Designing a minibinder against a Methanospirillum nucleotide kinase

The target is a nucleotide kinase from Methanospirillum, or possibly one domain of it.

Target sequence: MVNSMSNWKPPRFIITGEQGEGKTTLLLKILAELTNQGIRMQGIAAPGYFSDGIRSGFDILNVHSGRTVELCSAIPTANSTQYGRYYFRSEGLTFGKEILSQVPLPGQVDLLVIDEVGRFEIAGKVWGESIDHIMQTPRPPMIWTVRRSFVDAVTKRWPVQRQRIIDVGSENYDDFIDDMMNEIRLYRSETFHR

Its site includes a nonpolar patch (I54, A74, I75 and P76), the polar side chains of Q82, Y87 and S149, and the positively charged R85, R119 and R147. The binder, 82 residues long, meets these with its second and third helices.

Starting binder sequence: MSEEERKEEQRRKLEAAYEEGMRRLEAAGDDELEEAFEAFNKEMDRIYEETSKELDPLFIRLRDKFDDELDRRLEERDRRAQ

Computed backbone of the complex, before any changes:
């Protein structure tokens, strides 16, 4: 046991599914359960917003503080950068990047959250450089949301030794939460001995 | 030109840009997908500047349809590269 954890890295958990299938909704349900268990988290979520039943953009949510700003709009806007069909506001990008740049200190952060990682991040856009930095530094267990078709590419771009994936269509995610709790407890134990 | 005629003209412009964008995307090779995307975005943005906000739902739907097809093509390209 003494040297079995010398190169140990926390795992990555992935919620996968297609666009609009409720990945962020499931993520937030899981985060609420973990919060009830006393898990401290850092990171971002990007819930969609709707107008007249049509997804009109995304907000960006600080999962720790609950603060929210607009991330992007489906309609052209000033002071924005276009990625795909969305116009990303500079303020929203800065807000998310600042959150992802915070050092997740042992004893203060148990889980790092990134919603969503996709083709733009793989290409170094949006959160791509932030994720590069995170993967090169010590960190707690992580949970990401990733579109089903990009899971293989994301895994190749940012490899980890241990990973578990759950599809948003799963009928039961209790085992997934149990795995996360077990890894977080191991992480707390590892950082206590360091 | 009546407001109804102007709105119908705007609708036709958006739909024509979408049809041309999809034609270009269909003809594009793997190394031309990003260029086809940028050309479509530029044209749609240009038309939007002169388009009534009442047509925002159409604008969004056409961009969604193009983006869905582009994503399909990008996924196929990624599979061929593996």
């Amino acid at each position: 046991m003494v040297n079995s954890m010398s190169n140990w890295k926390p795992p990555r958990f992935i919620i996968t599914g297609e666009q609009g299938e409720g990945k962020t909704t499931l993520l937030l349900k899981i985060l609420a359960e973990l919060t009830n268990q006393g898990i401290r988290m850092q990171g971002i979520a990007a819930p969609g917003y709707f107008s007249d039943g049509i997804r009109s953009g995304f907000d960006i949510l600080n999962v720790h503080s609950g603060r929210t700003v607009e991330l992007c709009s489906a309609i052209p806007t000033a002071n924005s950068t276009q990625y795909g069909r969305y116009y990303f506001r500079s303020e929203g990008l800065t807000f998310g990047k600042e959150i992802l740049s915070q050092v997740p200190l042992p004893g203060q952060v148990d889980l790092l959250v990134i919603d969503e990682v996709g083709r733009f991040e793989i290409a170094g856009k949006v959160w791509g450089e932030s994720i590069d930095h995170i993967m090169q530094t010590p960190r707690p267990p992580m949970i990401w949301t990733v579109r089903r078709s990009f899971v293989d590419a994301v895994t190749k771009r940012w490899p980890v030794q241990r990973q578990r994936i759950i599809d948003v269509g799963s009928e039961n995610y209790d085992d997934f939460i149990d795995d996360m709790m077990n890894e977080i407890r191991l992480y707390r134990s590892e950082t206590f001995h360091r | 030109m009546s407001e109804e005629e102007r709105k119908e003209e705007q609708r036709r412009k958006l739909e024509a840009a979408y049809e041309e964008g999809m034609r270009r995307l269909e003809a594009a090779g793997d190394d031309e997908l990003e260029e086809a995307f940028e050309a479509f975005n530029k044209e749609m943005d240009r038309i939007y500047e002169e388009t009534s906000k009442e047509l925002d739902p159409l604008f969004i739907r056409l961009r969604d349809k193009f983006d869905d097809e582009l994503d399909r093509r990008l996924e196929e390209r990624d599979r061929r590269a593996q």

All structures and outcomes here are computed predictions, and none comes from a laboratory experiment. Each round makes substitutions in the working design, the best binder so far, and is compared with it.

In the third helix, the binder's R63 rests against the target's R85 and hydrogen-bonds to Y87. What does R63K do? It is expected to enhance affinity, and it enters the working design. Lysine keeps both contacts and the positive charge, so the contacts alone do not explain the gain. Its smaller tip may fit more easily beside the target's arginine.

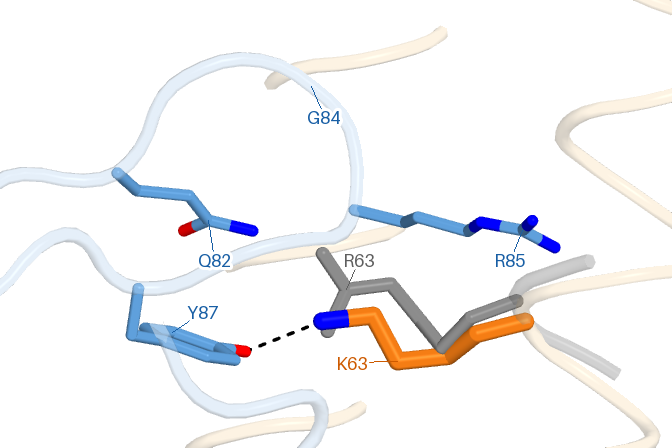
R63K near the target's R85 and Y87, with the old side chain in gray, the new one in orange and target residues in blue. In every panel, a dashed line is a polar contact in that particular model; the text follows the consensus of the predictions, so the two can differ.

The binder's D45, in the second helix, hydrogen-bonds to the target's Y87, while D56, in the third, touches the target's I75. How do D45P and D56N fare together? Predicted affinity is much lower, and no reliable binding arrangement emerges. Proline tends to disrupt helices and cannot supply the hydrogen bond, making it the likelier cause, though D56N may contribute.

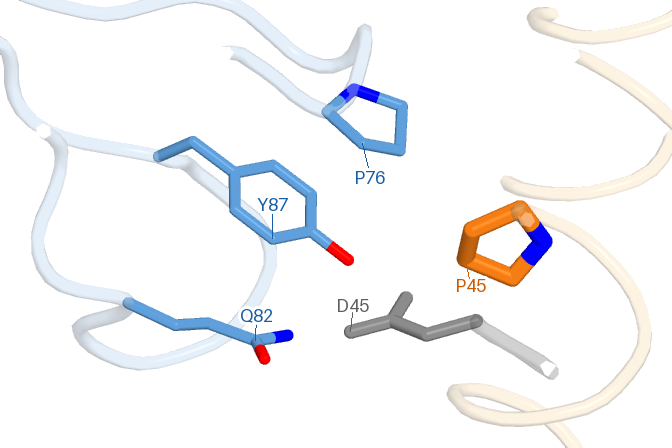
D45P with the target's P76, Q82 and Y87.

The binder's I60 nestles among the target's I54, A74 and I75. Does the switch to its isomer, I60L, matter? It is predicted to be very harmful, leaving the binder's placement uncertain. Leucine is similarly hydrophobic but branches farther from the backbone, which suggests that this patch is sensitive to shape.

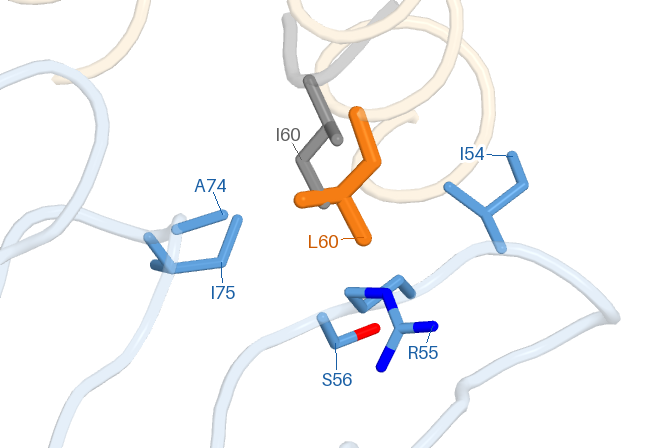
I60L beside the target's I54, A74 and I75.

Binder residues D45 and K63 both hydrogen-bond to the target's Y87, and K63 also lies along R85. What follows from D45S with K63M? The pair is predicted to be harmless but brings no gain, so it is not kept. Serine only grazes Y87, methionine retains just the R85 contact, and the binder's N41 stops packing against the target's Q82. Perhaps those hydrogen bonds are dispensable, or removing a positive charge near R85 offsets their loss.

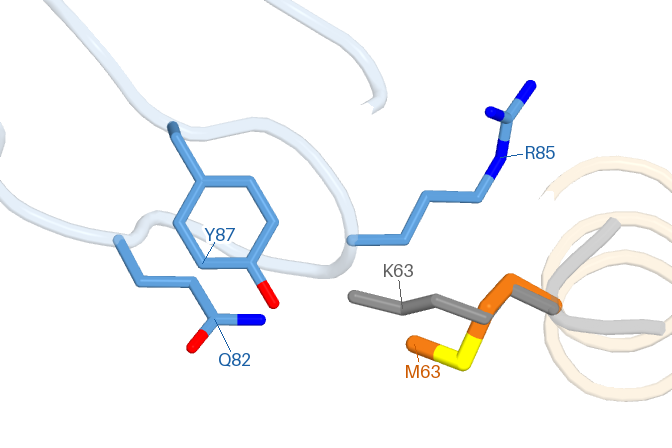
K63M with the target's Q82, R85 and Y87.

Farther along the third helix, D67 leans on the target's R85, and D71 forms a salt bridge with R147. What happens with D67A and D71E? The modelled interaction gets stronger, and both are carried forward. Alanine still touches R85, while the longer glutamate pairs with the target's R119 instead of R147. The new pairing could be responsible, as could the fact that both new residues suit a helix better than aspartate does.

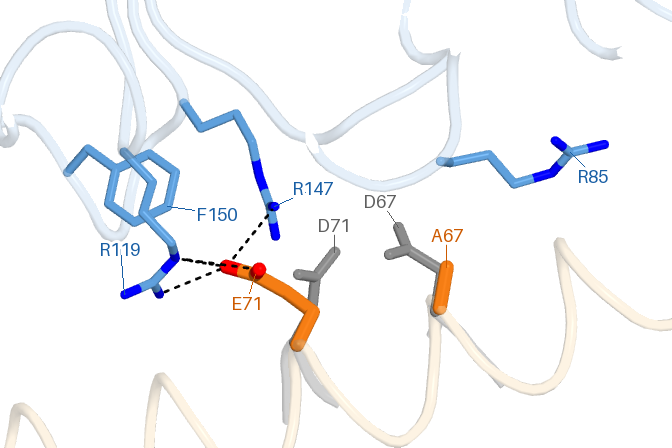
D67A and D71E near the target's R85, R119 and R147.

The binder's L74 lies against the target's R119, and its E75 hydrogen-bonds to S149. How does the interface respond to L74K with E75R? The pair is expected to reduce affinity sharply, and the complex can no longer be modelled with confidence. Both add positive charge near target arginines, so repulsion is a plausible cause.

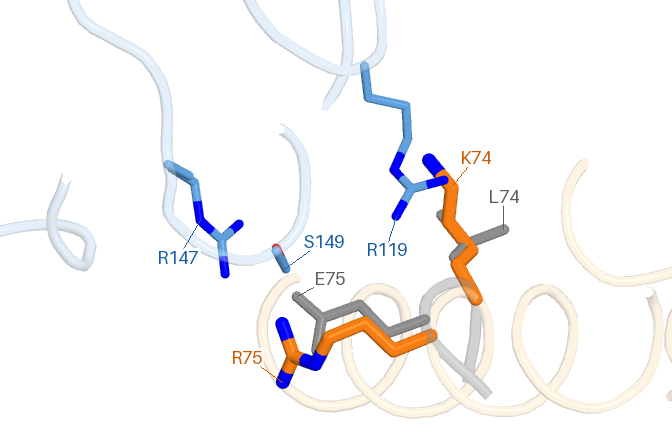
L74K and E75R, laid onto the earlier design's pose, near the target's R119, R147 and S149.

Back in the second helix, Y48 covers the target's I75 and P76. What is the effect of Y48L? The modelled interaction gets far weaker, although leucine touches the same residues. A broad aromatic ring may cover this surface in a way that the smaller side chain cannot.

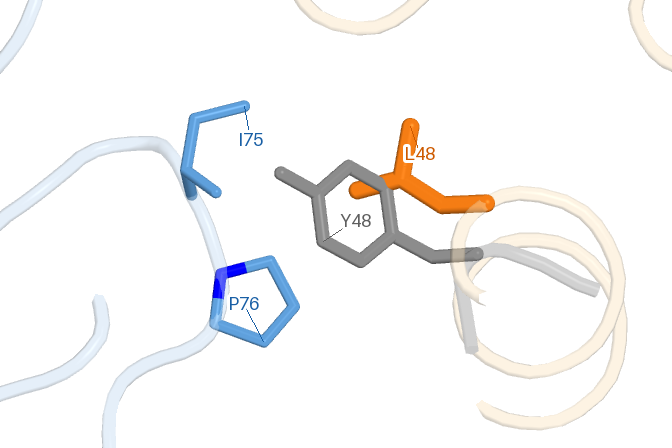
Y48L beside the target's I75 and P76.

The binder's F59 also sits against the target's I75 and P76. What comes of adding a hydroxyl through F59Y? Predicted affinity is lower, so phenylalanine stays. Tyrosine keeps those contacts, but the binder's N41 loses its packing against the target's Q82, as does D45 against Y87. In this setting, the hydroxyl may nudge the second helix.

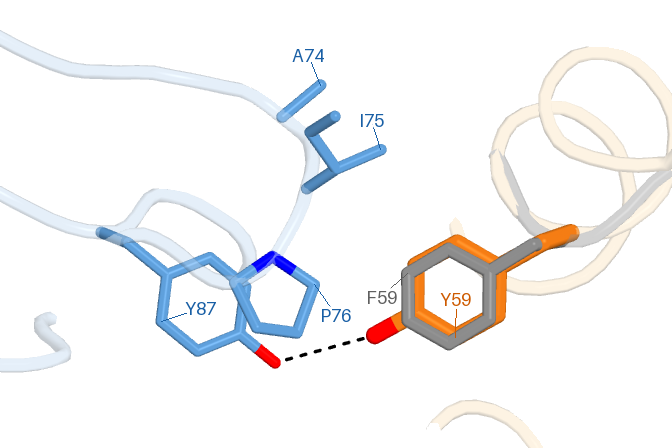
F59Y with the target's A74, I75, P76 and Y87.

With the binder's F59 on the target's I75 and P76, and its E75 bonded to S149, what about F59L plus E75M? The combination is predicted to be highly harmful, with no dependable fit to the target. It removes an aromatic ring and a hydrogen-bonding acid at once, and either loss could account for the result.

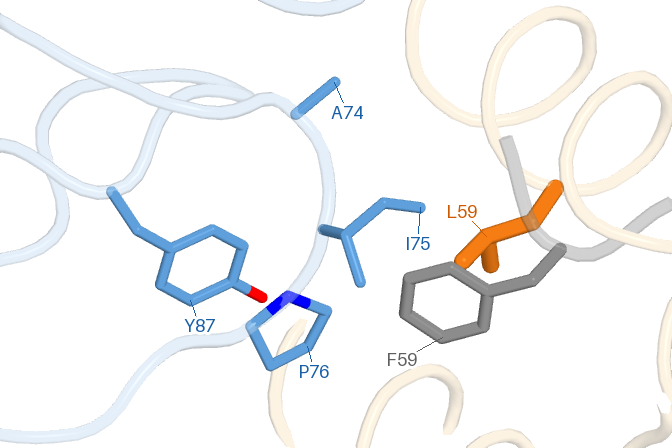
F59L with the target's A74, I75, P76 and Y87.

The binder's D56 is a short, acidic residue touching the target's I75. How does the long, basic side chain of D56R fare? It is expected to reduce affinity greatly. Arginine still touches I75, and the contacts offer no clear explanation.

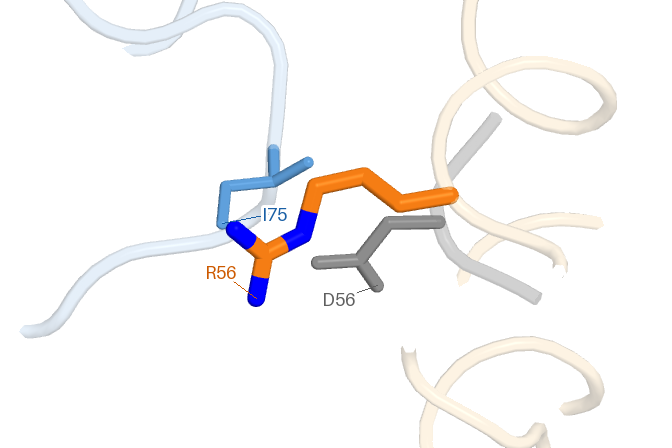
D56R beside the target's I75.

In the second helix, N41 hydrogen-bonds to the target's Q82, while in the third, E75 does so to S149. What do N41H and E75Y bring? Predicted affinity falls steeply. Histidine preserves the Q82 contacts, but tyrosine scarcely reaches S149, and the binder's E71 and D78 both lose their salt bridges to the target's R119. That points toward E75Y unsettling the acidic stretch, though histidine cannot be cleared.

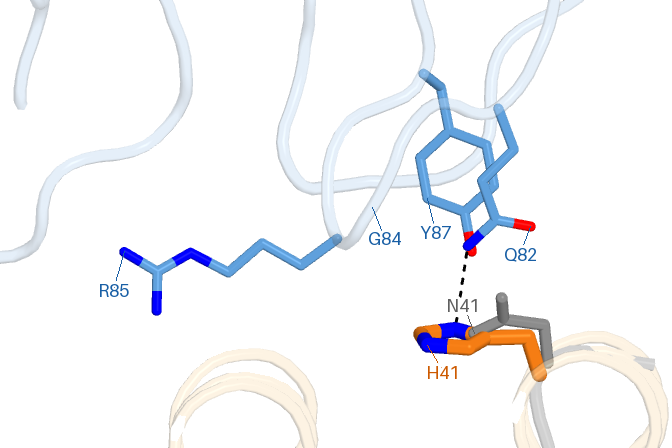
N41H with the target's Q82, R85 and Y87.

Binder residues D56 and F59 both touch the target's I75, with F59 also on P76. What if D56R and F59Y are made together? The pair is predicted to be helpful and joins the working design, even though each was unfavorable alone. The new residues keep the same partners, and the binder's N41 gains a hydrogen bond to the target's Y87. Packing is lost between the binder's N41, D45 and P57 and the target's Q82, Y87 and I54, respectively. Lying about a helical turn apart, the arginine and tyrosine may accommodate each other and seat the binder a little differently.

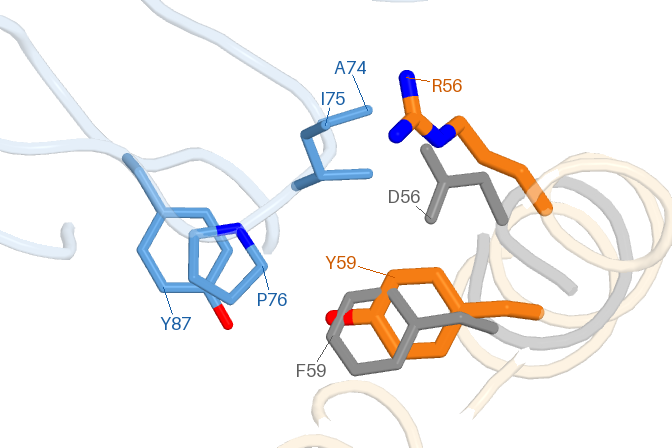
D56R and F59Y with the target's A74, I75, P76 and Y87.

The binder's D45 now touches the target's P76 and hydrogen-bonds to Y87, while D78 forms a salt bridge with R119. Where do D45Y and D78N lead? The modelled interaction gets much weaker, and its geometry becomes unreliable. Tyrosine may be too bulky where serine was tolerated, or neutralizing D78 may cost a valuable charge pair.

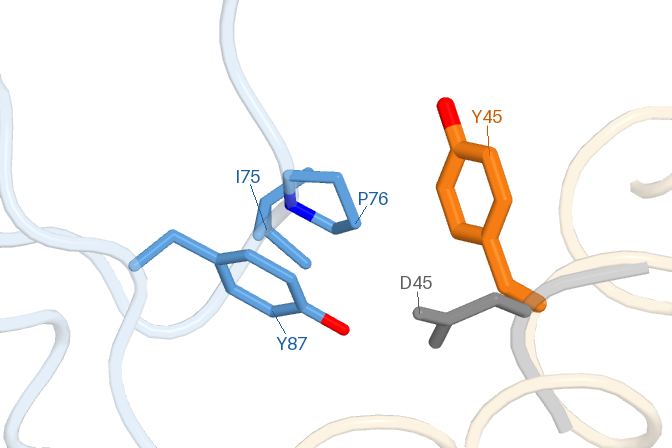
D45Y with the target's I75, P76 and Y87.

The binder's Y59 rests on the target's I75 and P76, next to I60 on I54, A74 and I75. What is the result of Y59M with I60L? Predicted affinity is far lower, and no convincing complex appears. I60L was already damaging alone in an earlier design, so the cost of losing the ring at 59 remains unclear.

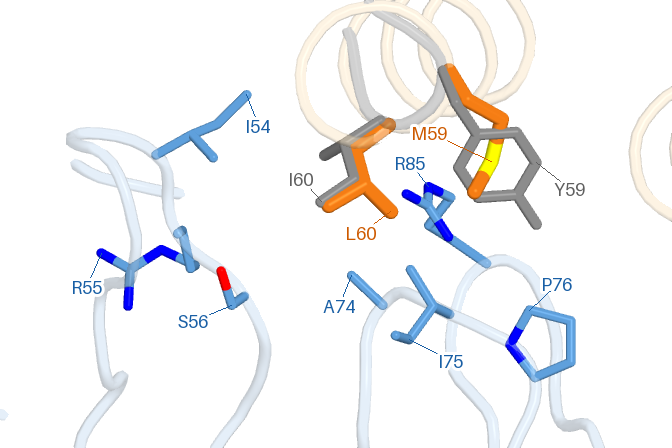
Y59M and I60L, laid onto the earlier design's pose, near the target's I54, A74, I75 and P76.

The binder's N41 hydrogen-bonds to the target's Q82 and Y87, and K63 bonds to Y87 while lying close to the like-charged R85. How do N41R and K63A turn out? They are expected to reduce affinity severely, and the binder finds no well-defined position. Arginine may overfill the space at 41, or alanine may be too short to pack along R85 as lysine and methionine do.

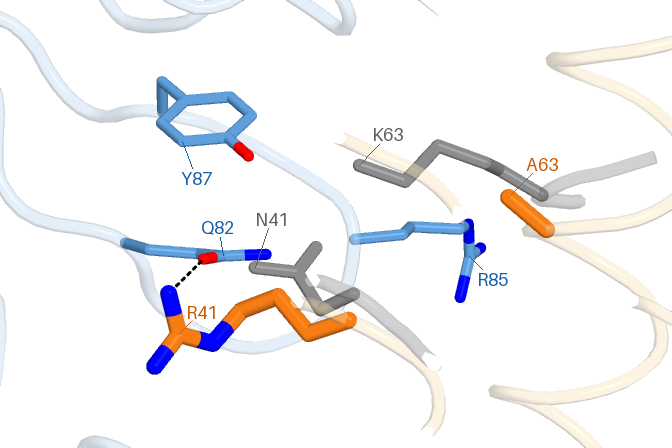
N41R and K63A with the target's Q82, R85 and Y87.

The best design overall carries D56R, F59Y, R63K, D67A and D71E. Its interface is modelled with confidence, and its predicted affinity is far higher than that of the starting binder.

Final binder sequence: MSEEERKEEQRRKLEAAYEEGMRRLEAAGDDELEEAFEAFNKEMDRIYEETSKELRPLYIRLKDKFADELERRLEERDRRAQ

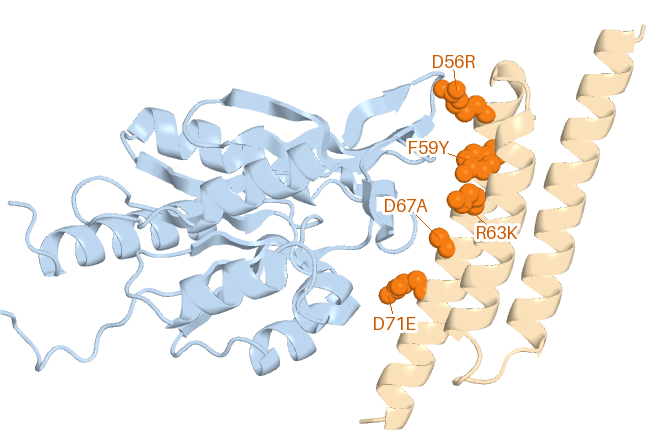
The whole final complex, with the target in pale blue, the binder in pale orange and side chains that differ from the start as orange spheres.

Against the target's nonpolar patch, the predictions favor tyrosine at binder position 48, isoleucine at 60 and an aromatic ring at 59, ideally tyrosine paired with arginine at 56. Near the target's Q82, R85 and Y87, they favor compact polar residues at 41 and 45, lysine at 63 and alanine at 67, with D64 retained as an untested salt-bridge partner for R85. Toward the target's R119 and S149, they favor acids at 71, 75 and 78 around a leucine at 74, though these positions were only changed in pairs.

The predictions argue against leucine at 48 or 60, and against making D56R or F59Y without the other. Less certainly, since the evidence comes from paired substitutions, they discourage proline at 45, bulky residues at 41 or 45, alanine at 63 and positive charge at 74 and 75.